The target is cytochrome c4 from Burkholderiales.

Target sequence: MQYLRIATLALGLICSSATSLSFAQDISAKIQVCGACHGLDGNSKIVGTPSLAGQPKTFLENQMVMIREGMRDIPAMKGQLDGLSDATIVAIAKFYTNSPAISQAGPRNPALFEKGQVISKEALCGTCHLPNYVGRDQMPRIAAQREDYLLYSMRQFRSNQATGRDTIMAASLYGMSDDDLKAIAHYLSQLK

Starting minibinder sequence: MDEMFKHYLKVLKKLAKIQPPESVEYSLLRYYAQHKGEMDEEELEFVRRFSGNPEAFKEYLLSL

Here is the predicted structure of the unmutated complex.
């Protein structure tokens, strides 16, 4: 009788462990797919493709849900989030939020860096993105993000073409010159 | 209430299941900031009802 009860508990534990491994393997496989473009660690080496490493968990969840539900249209992401459960989205966001952000920036241009630092301070970017630009909640990390993506994103906000993203950014960038945005993007991409 | 706004609230219901109430309320206020010139009085009163009331807004969303 005692050995039969022990065997029953061991069988139940094995089944539970197999289910947990299957979910973890599914998440790992999904992250490999994401990493083909966003970098395996979430630090993108592809022009125009944002880094996800070090992003706030809430920001990643919000944006993935918005993309999956069609509230944010990104042609390069079309279909990539289709059918992902909320649990899968939460797990992916947890992985990237805990991955260290590593700048992919090229050599620093001292004049452009200094100009971008001054403009970013005067525009109060650190009020929402925090003084170290690491972001919080729905305000993304902008420190160490790709320079080309920052510039693209700011242009989209300035022209009110960033559907499904925070409209406060559109107001924050209104009236800035393209040269101002280039300086800001260069500066922020060089940070940690 | 406009069909785009109704659809947005259904998307916010999904976020309400995984995010703090304050984050979901911020998303409502973001929609208001972006669309207020297009919103009718019923929609504006809806935003006024839930602005500053994140727990009540979450309860409303979960009831949809």

All structures and effects on binding described here are computed, not measured.

## Variant 1: positions 11 and 30

We change the binder's valine 11 to phenylalanine and arginine 30 to asparagine. Val11, on helix 1, rests against target Met66, Glu69 and Met71, while Arg30, on helix 2, lies against target Asp166.

Predicted stability is essentially unchanged, so the starting design remains our reference, the best design so far. Phe11 keeps the methionine contacts and trades target Glu69 for Val65, while Asn30 only grazes target Ile168. The substitutions could each be neutral or could offset one another.

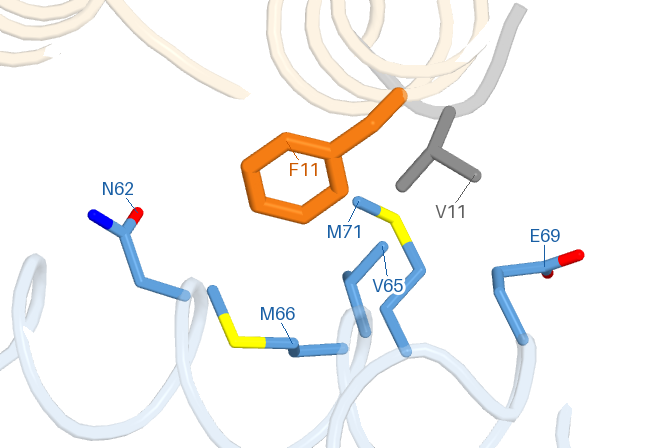
Valine 11 to phenylalanine, with the old side chain gray, the new one orange, and target residues including Val65, Met66 and Met71 blue. Only one of the repeated predictions is pictured each time, with dashes for its possible hydrogen bonds; only those that persist from model to model count as bonds in the text.

## Variant 2: positions 14 and 51

Here the substitutions are lysine 14 to arginine and serine 51 to arginine. Lys14, on helix 1, touches target Glu69 near the positive charge of target Arg68. Ser51 sits in a loop with no steady target contact.

The pair is predicted to stabilize the complex, and both enter the reference. Arg14 remains near target Arg68 but forms a salt bridge with target Asp86, while Arg51 finds no partner. Arginine's longer reach at position 14 is the likelier explanation, though the substitutions are not separated.

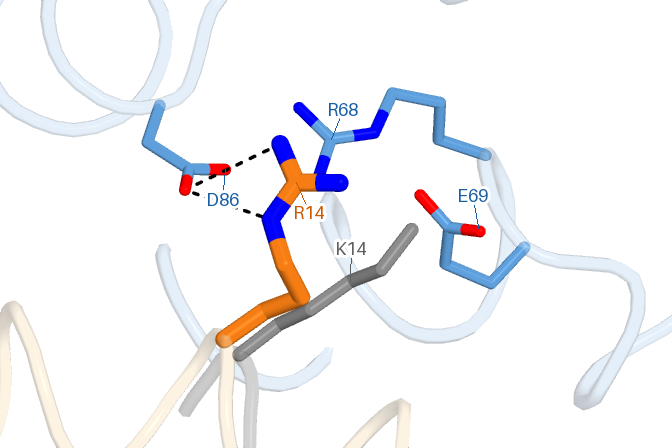
Lysine 14 to arginine, beside target Arg68, Glu69 and Asp86.

## Variant 3: positions 7 and 14

This variant takes histidine 7 to phenylalanine and arginine 14 to valine. His7, on helix 1, leans on target Met71, and Arg14 pairs with target Asp86.

Together they are predicted to destabilize the complex, and neither is kept. Phe7 touches target Gly70 and Met71, and Val14 contacts target Val65. A short, neutral valine cannot maintain the salt bridge, which probably contributes to the loss.

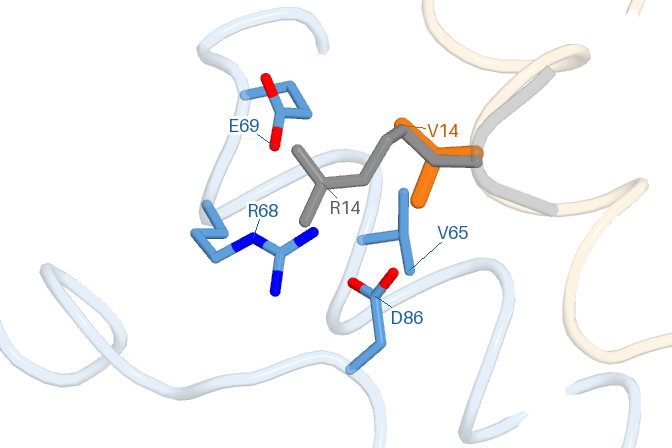
Arginine 14 to valine, with target Val65, Arg68, Glu69 and Asp86.

## Variant 4: positions 7 and 33

Next we change histidine 7 to lysine and alanine 33 to glutamine. His7 contacts target Met71, while Ala33, on helix 2, has no consistent partner on the target.

This combination is predicted to stabilize the complex and becomes the reference. Lys7 still lies against target Met71, Gln33 gains no steady contact, and binder Val11 loses touch with target Met66. These contacts do not explain the gain.

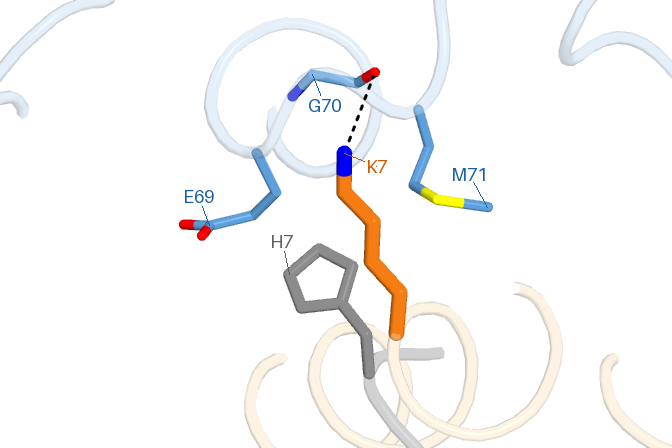
Histidine 7 to lysine, near target Glu69, Gly70 and Met71.

## Variant 5: position 34

The only substitution is glutamine 34 to glutamate, on helix 2. Gln34 just brushes target Arg165, Asp166 and Thr167.

Glutamate is predicted to stabilize the complex, so we carry it forward. Glu34 settles against target Thr167, and binder Tyr26 gains a hydrogen bond to target Asp166 as binder Arg30 gives up its salt bridge there. The negative charge may suit nearby target Arg165, but no salt bridge to it appears, so the benefit may instead come from a subtle reseating of the helix.

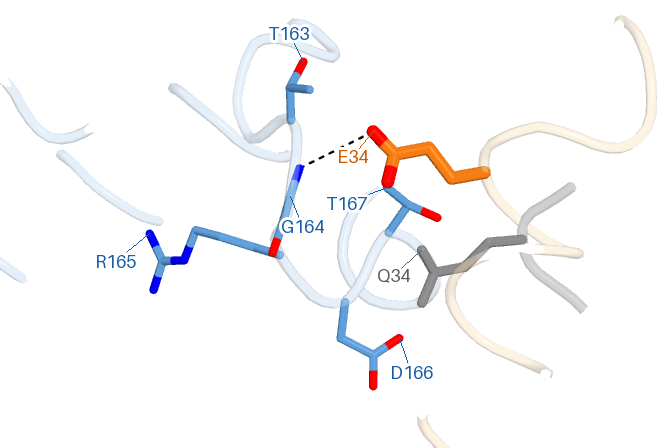
Glutamine 34 to glutamate, alongside the target stretch from Thr163 to Thr167.

## Variant 6: positions 26 and 33

We take tyrosine 26 to tryptophan and glutamine 33 to serine. Tyr26 lies across target Gln138, Met139 and Asp166, hydrogen bonding to the last. Gln33 now skims target Thr167.

The variant is predicted to destabilize the complex strongly and is dropped. Trp26 retains target Gln138 and Met139 but loses Asp166, and Ser33 has no steady contact. Binder Ser27 and Arg30 also lose their hydrogen bonds to target Asn62, suggesting that the larger ring disturbs the neighboring polar network.

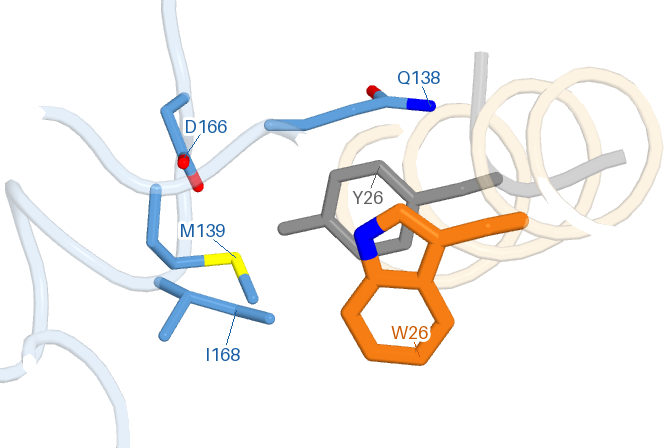
Tyrosine 26 to tryptophan, among target Gln138, Met139, Asp166 and Ile168.

## Variant 7: positions 19 and 23

The substitutions are glutamine 19 to asparagine and serine 23 to threonine. Gln19, in the loop after helix 1, hydrogen bonds to the backbone of target Thr58. Ser23, on helix 2, bonds to target Gln138 through its backbone and side chain.

These are predicted to destabilize the complex markedly, and the reference stands. Asn19 bonds instead to target Glu61 and Asn62. Thr23 touches target Thr58 and keeps the side-chain bond to Gln138, but its backbone bond goes, as do the bonds from binder Ser27 and Arg30 to that glutamine. Either the shorter amide or the added methyl could be shifting helix 2.

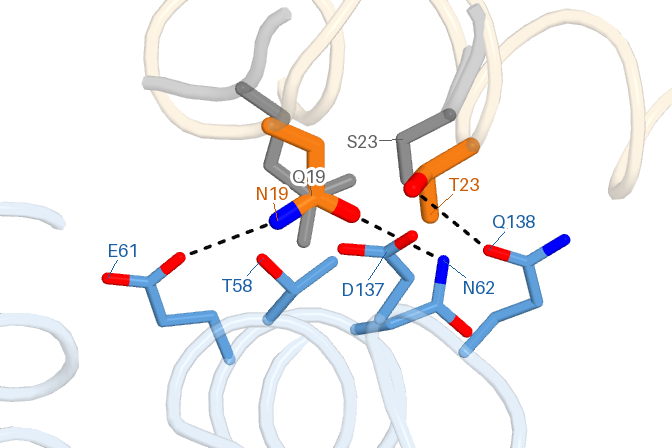
Glutamine 19 to asparagine and serine 23 to threonine, with target Thr58, Glu61, Asn62 and Gln138.

## Variant 8: position 23

Now we change only serine 23 to leucine, replacing the hydroxyl that bonds to target Gln138.

Leucine is predicted to destabilize the complex strongly and is not retained. It contacts target Thr58 and Asp137 and preserves the backbone bond to Gln138, but its side chain cannot hydrogen bond. Binder Gln19 and Tyr26 also lose their bonds to target Thr58 and Asp166, respectively. The site seems to favor a small polar residue.

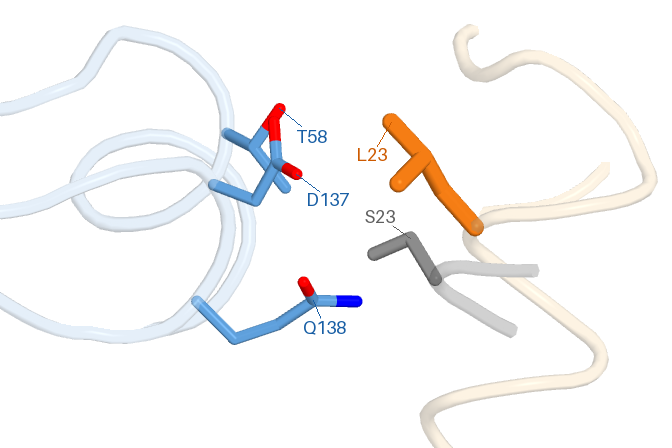
Serine 23 to leucine, beside target Thr58, Asp137 and Gln138.

## Variant 9: positions 2 and 46

This variant changes aspartate 2 to asparagine, near the binder's amino terminus, and phenylalanine 46 to valine, on helix 3. Neither original residue steadily contacts the target.

A large destabilization of the complex is predicted, so both are discarded. The new residues also stay off the target, and direct contacts offer no explanation. Perhaps Phe46 supports the binder's own fold, and removing its ring moves the interface helices.

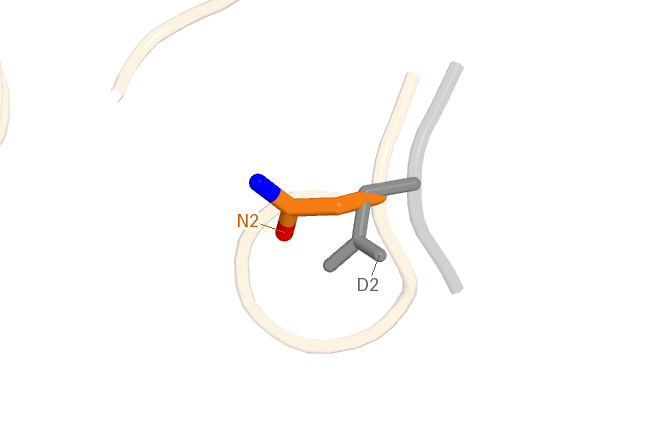
Aspartate 2 to asparagine, with no target residue close enough to draw.

## Variant 10: position 30

We change arginine 30 to isoleucine. In the current reference, Arg30 rests on target Asp166 and hydrogen bonds to target Asn62, Gln138 and the Gly164 backbone.

The complex is predicted to be about as stable as before, and arginine stays. Ile30 keeps only the contact with target Asp166. The arginine's hydrogen bonds apparently add little net stability, possibly because ordering and desolvating that flexible side chain costs as much as they return.

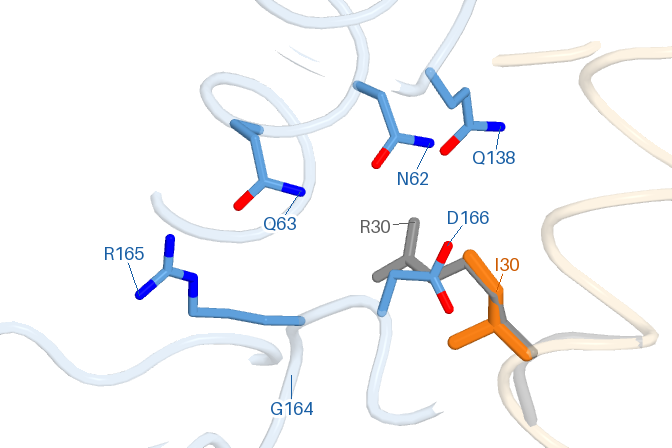
Arginine 30 to isoleucine, with target Asn62, Gln138, Gly164 and Asp166.

## Variant 11: positions 15 and 19

Here we take leucine 15 to threonine and glutamine 19 to leucine. Leu15, on helix 1, nestles against target Asn62 and Val65, and Gln19 bonds to the target's Thr58 backbone.

The pair is predicted to destabilize the complex severely and is set aside. No reliable binding arrangement emerges, so new contacts cannot be assigned. Giving up hydrophobic bulk and a hydrogen-bonding amide together plausibly undermines this end of helix 1.

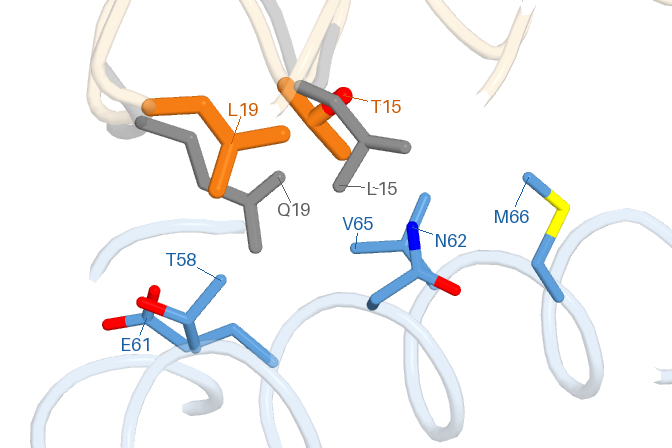
Leucine 15 to threonine and glutamine 19 to leucine, laid onto the reference pose near target Thr58, Asn62 and Val65.

## Variant 12: positions 26 and 27

The substitutions are tyrosine 26 to phenylalanine and serine 27 to threonine. Tyr26 covers target Gln138 and Met139 and bonds to Asp166, while Ser27 bonds to target Asn62 and Gln138.

Predicted stability hardly moves, leaving the reference as it is. Phe26 keeps the ring contacts without the hydrogen bond, and Thr27 reproduces the serine's bonds. In this pairing at least, the ring at position 26 seems to matter more than its hydroxyl.

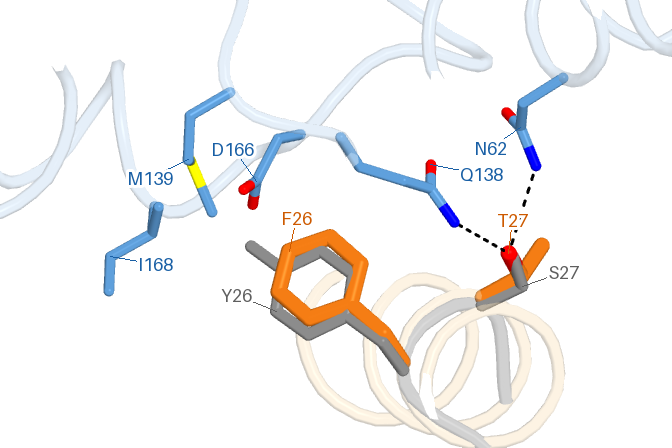
Tyrosine 26 to phenylalanine and serine 27 to threonine, with target Asn62, Gln138, Met139 and Asp166.

## Variant 13: positions 26 and 43

Tyrosine 26 to phenylalanine now comes with glutamate 43 to serine. Tyr26 contacts target Gln138, Met139 and Asp166, whereas Glu43, on helix 3, has no steady target partner.

This pairing is predicted to destabilize the complex and is not adopted. Phe26 touches only target Gln138 and Met139, and binder Ser27 and Arg30 lose their bonds to target Asn62. Since phenylalanine is tolerated in variant 12, either Ser43 does indirect harm here or Thr27 compensates there.

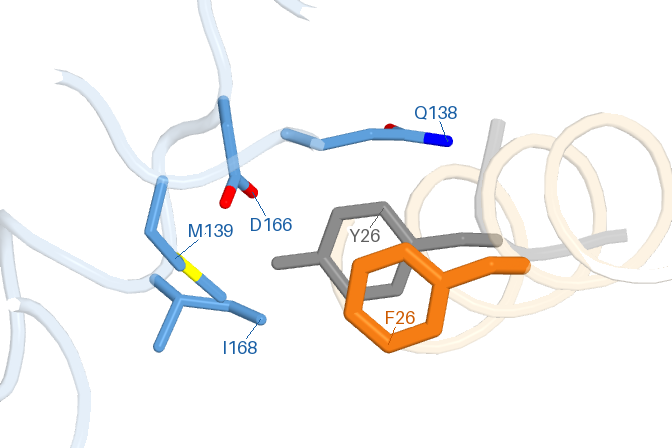
Tyrosine 26 to phenylalanine, near target Gln138, Met139, Asp166 and Ile168.

## Variant 14: positions 15 and 23

We change leucine 15 to lysine and serine 23 to arginine. Leu15 sits against target Asn62 and Val65, and Ser23 bonds to target Gln138.

The substitutions are predicted to destabilize the complex greatly, and we keep neither. The binder can no longer be placed with confidence. Long, charged side chains are probably hard to accommodate at these close contacts, though their separate effects are unknown.

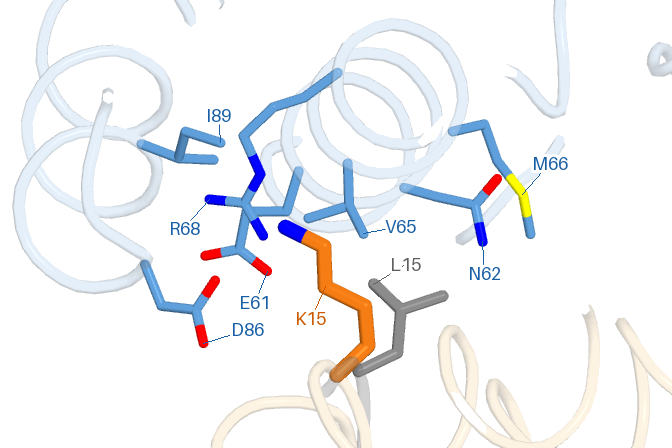
Leucine 15 to lysine, superimposed on the reference pose near target Asn62, Val65 and Arg68.

## Variant 15: positions 14 and 26

This variant takes arginine 14 to glutamate and tyrosine 26 to glutamine. In the reference, Arg14 forms salt bridges with target Glu69 and Asp86, and Tyr26 spans target Gln138, Met139 and Asp166.

The changes are predicted to destabilize the complex sharply, so the reference holds. Glu14 pairs with target Arg68 but faces the negative charges of Glu69 and Asp86, while Gln26 scarcely reaches target Gln138. Charge repulsion and loss of the aromatic surface may both contribute.

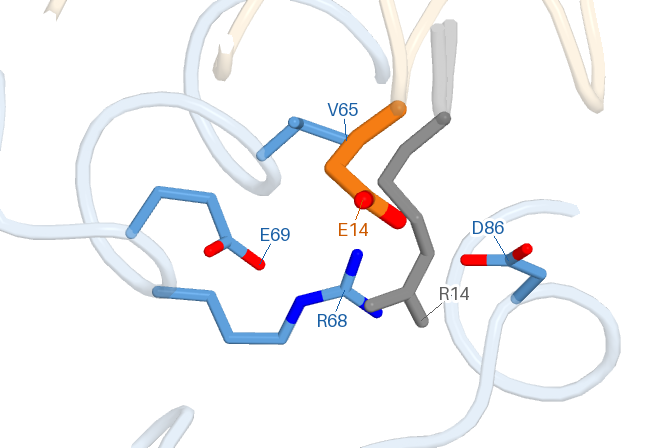
Arginine 14 to glutamate, among target Val65, Arg68, Glu69 and Asp86.

## Variant 16: position 11

The single substitution is valine 11 to leucine, where the binder meets target Met66, Glu69 and Met71.

It is predicted to destabilize the complex severely, and valine stays. There is no dependable bound structure to inspect. Size alone is an unlikely cause, because the larger phenylalanine is tolerated alongside Asn30 in variant 1. Leucine's particular branched shape may fit poorly.

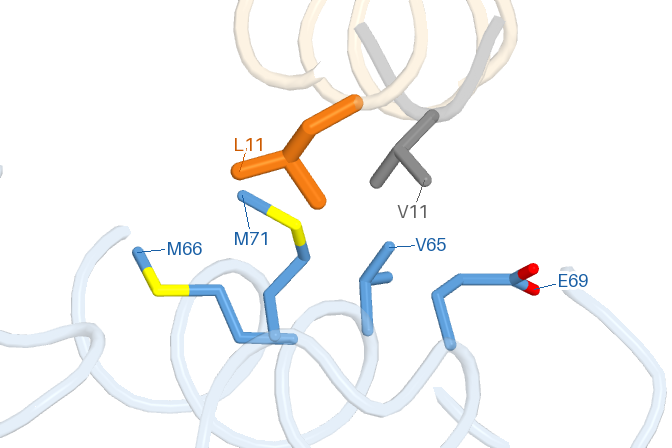
Valine 11 to leucine, with target Val65, Met66, Glu69 and Met71.

## Variant 17: position 15

We change leucine 15 to isoleucine, moving the branch point of the side chain that touches target Asn62 and Val65.

The isomer is predicted to destabilize the complex and is not kept. Ile15 holds on to target Val65 but loses Asn62, and binder Arg30 sheds its hydrogen bonds to the target. With size and hydrophobicity nearly constant, shape is the likely cause.

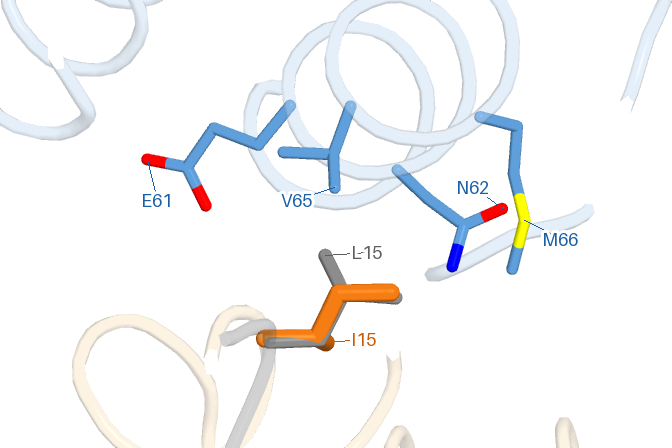
Leucine 15 to isoleucine, beside target Glu61, Asn62, Val65 and Met66.

## Variant 18: positions 7 and 23

Here we take lysine 7 to methionine and serine 23 to histidine. Lys7 lies along target Met71, and Ser23 bonds to target Gln138.

Together they are predicted to destabilize the complex strongly, and the reference is unchanged. The binder's placement becomes too uncertain to read contacts. His23 is the likelier cause, since every other variant enlarging Ser23 also fares badly, but Met7 is not tested alone.

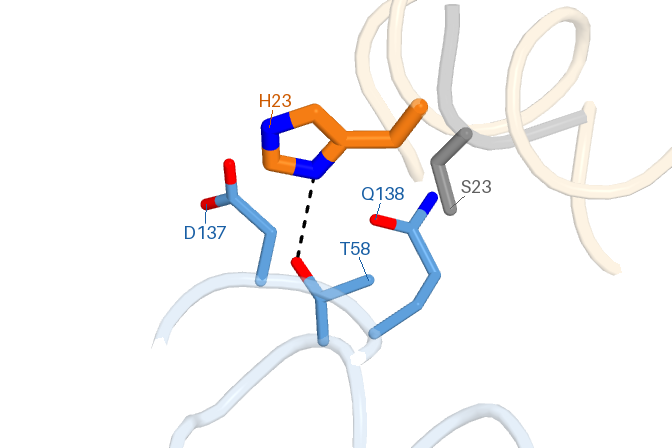
Serine 23 to histidine, near target Thr58, Asp137 and Gln138.

## What the predictions favor

The best design is variant 5, with a confidently modelled interface and a complex predicted to be far more stable than the starting one. It carries histidine 7 to lysine, lysine 14 to arginine, alanine 33 to glutamine, glutamine 34 to glutamate and serine 51 to arginine.

Final sequence: MDEMFKKYLKVLKRLAKIQPPESVEYSLLRYYQEHKGEMDEEELEFVRRFRGNPEAFKEYLLSL

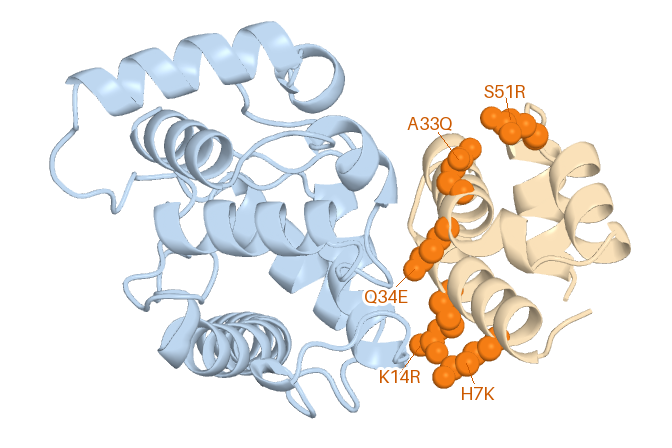
The whole final complex, with the target pale blue, the binder pale orange and side chains that differ from the start as orange spheres.

On binder helix 1, the predictions favor closely fitted side chains: Lys7, Tyr8 and Val11 over the target's Met66 and Met71 patch, Leu15 against target Asn62 and Val65, and Ile18 against target Val90, although Tyr8 and Ile18 are never varied. Position 14 appears best served by arginine, which reaches target Glu69 and Asp86.

Across the loop and helix 2, they favor mostly polar contacts. Binder Gln19 reaches the target's Thr58 backbone, a small Ser23 bonds to target Gln138, and serine or threonine at 27 links target Asn62 and Gln138. Position 26 suits a tyrosine-sized ring over target Gln138, Met139 and Asp166, while position 30 is more forgiving. Glutamate at 34, against target Thr167, is the only predicted gain traced to a single substitution.

The predictions argue against leucine at 11, replacing Leu15 and enlarging Ser23. From paired substitutions, they also caution against losing the positive charge at 14, replacing Gln19, putting tryptophan or glutamine at 26, and assuming that helix 3 is free to change because it lies off the interface.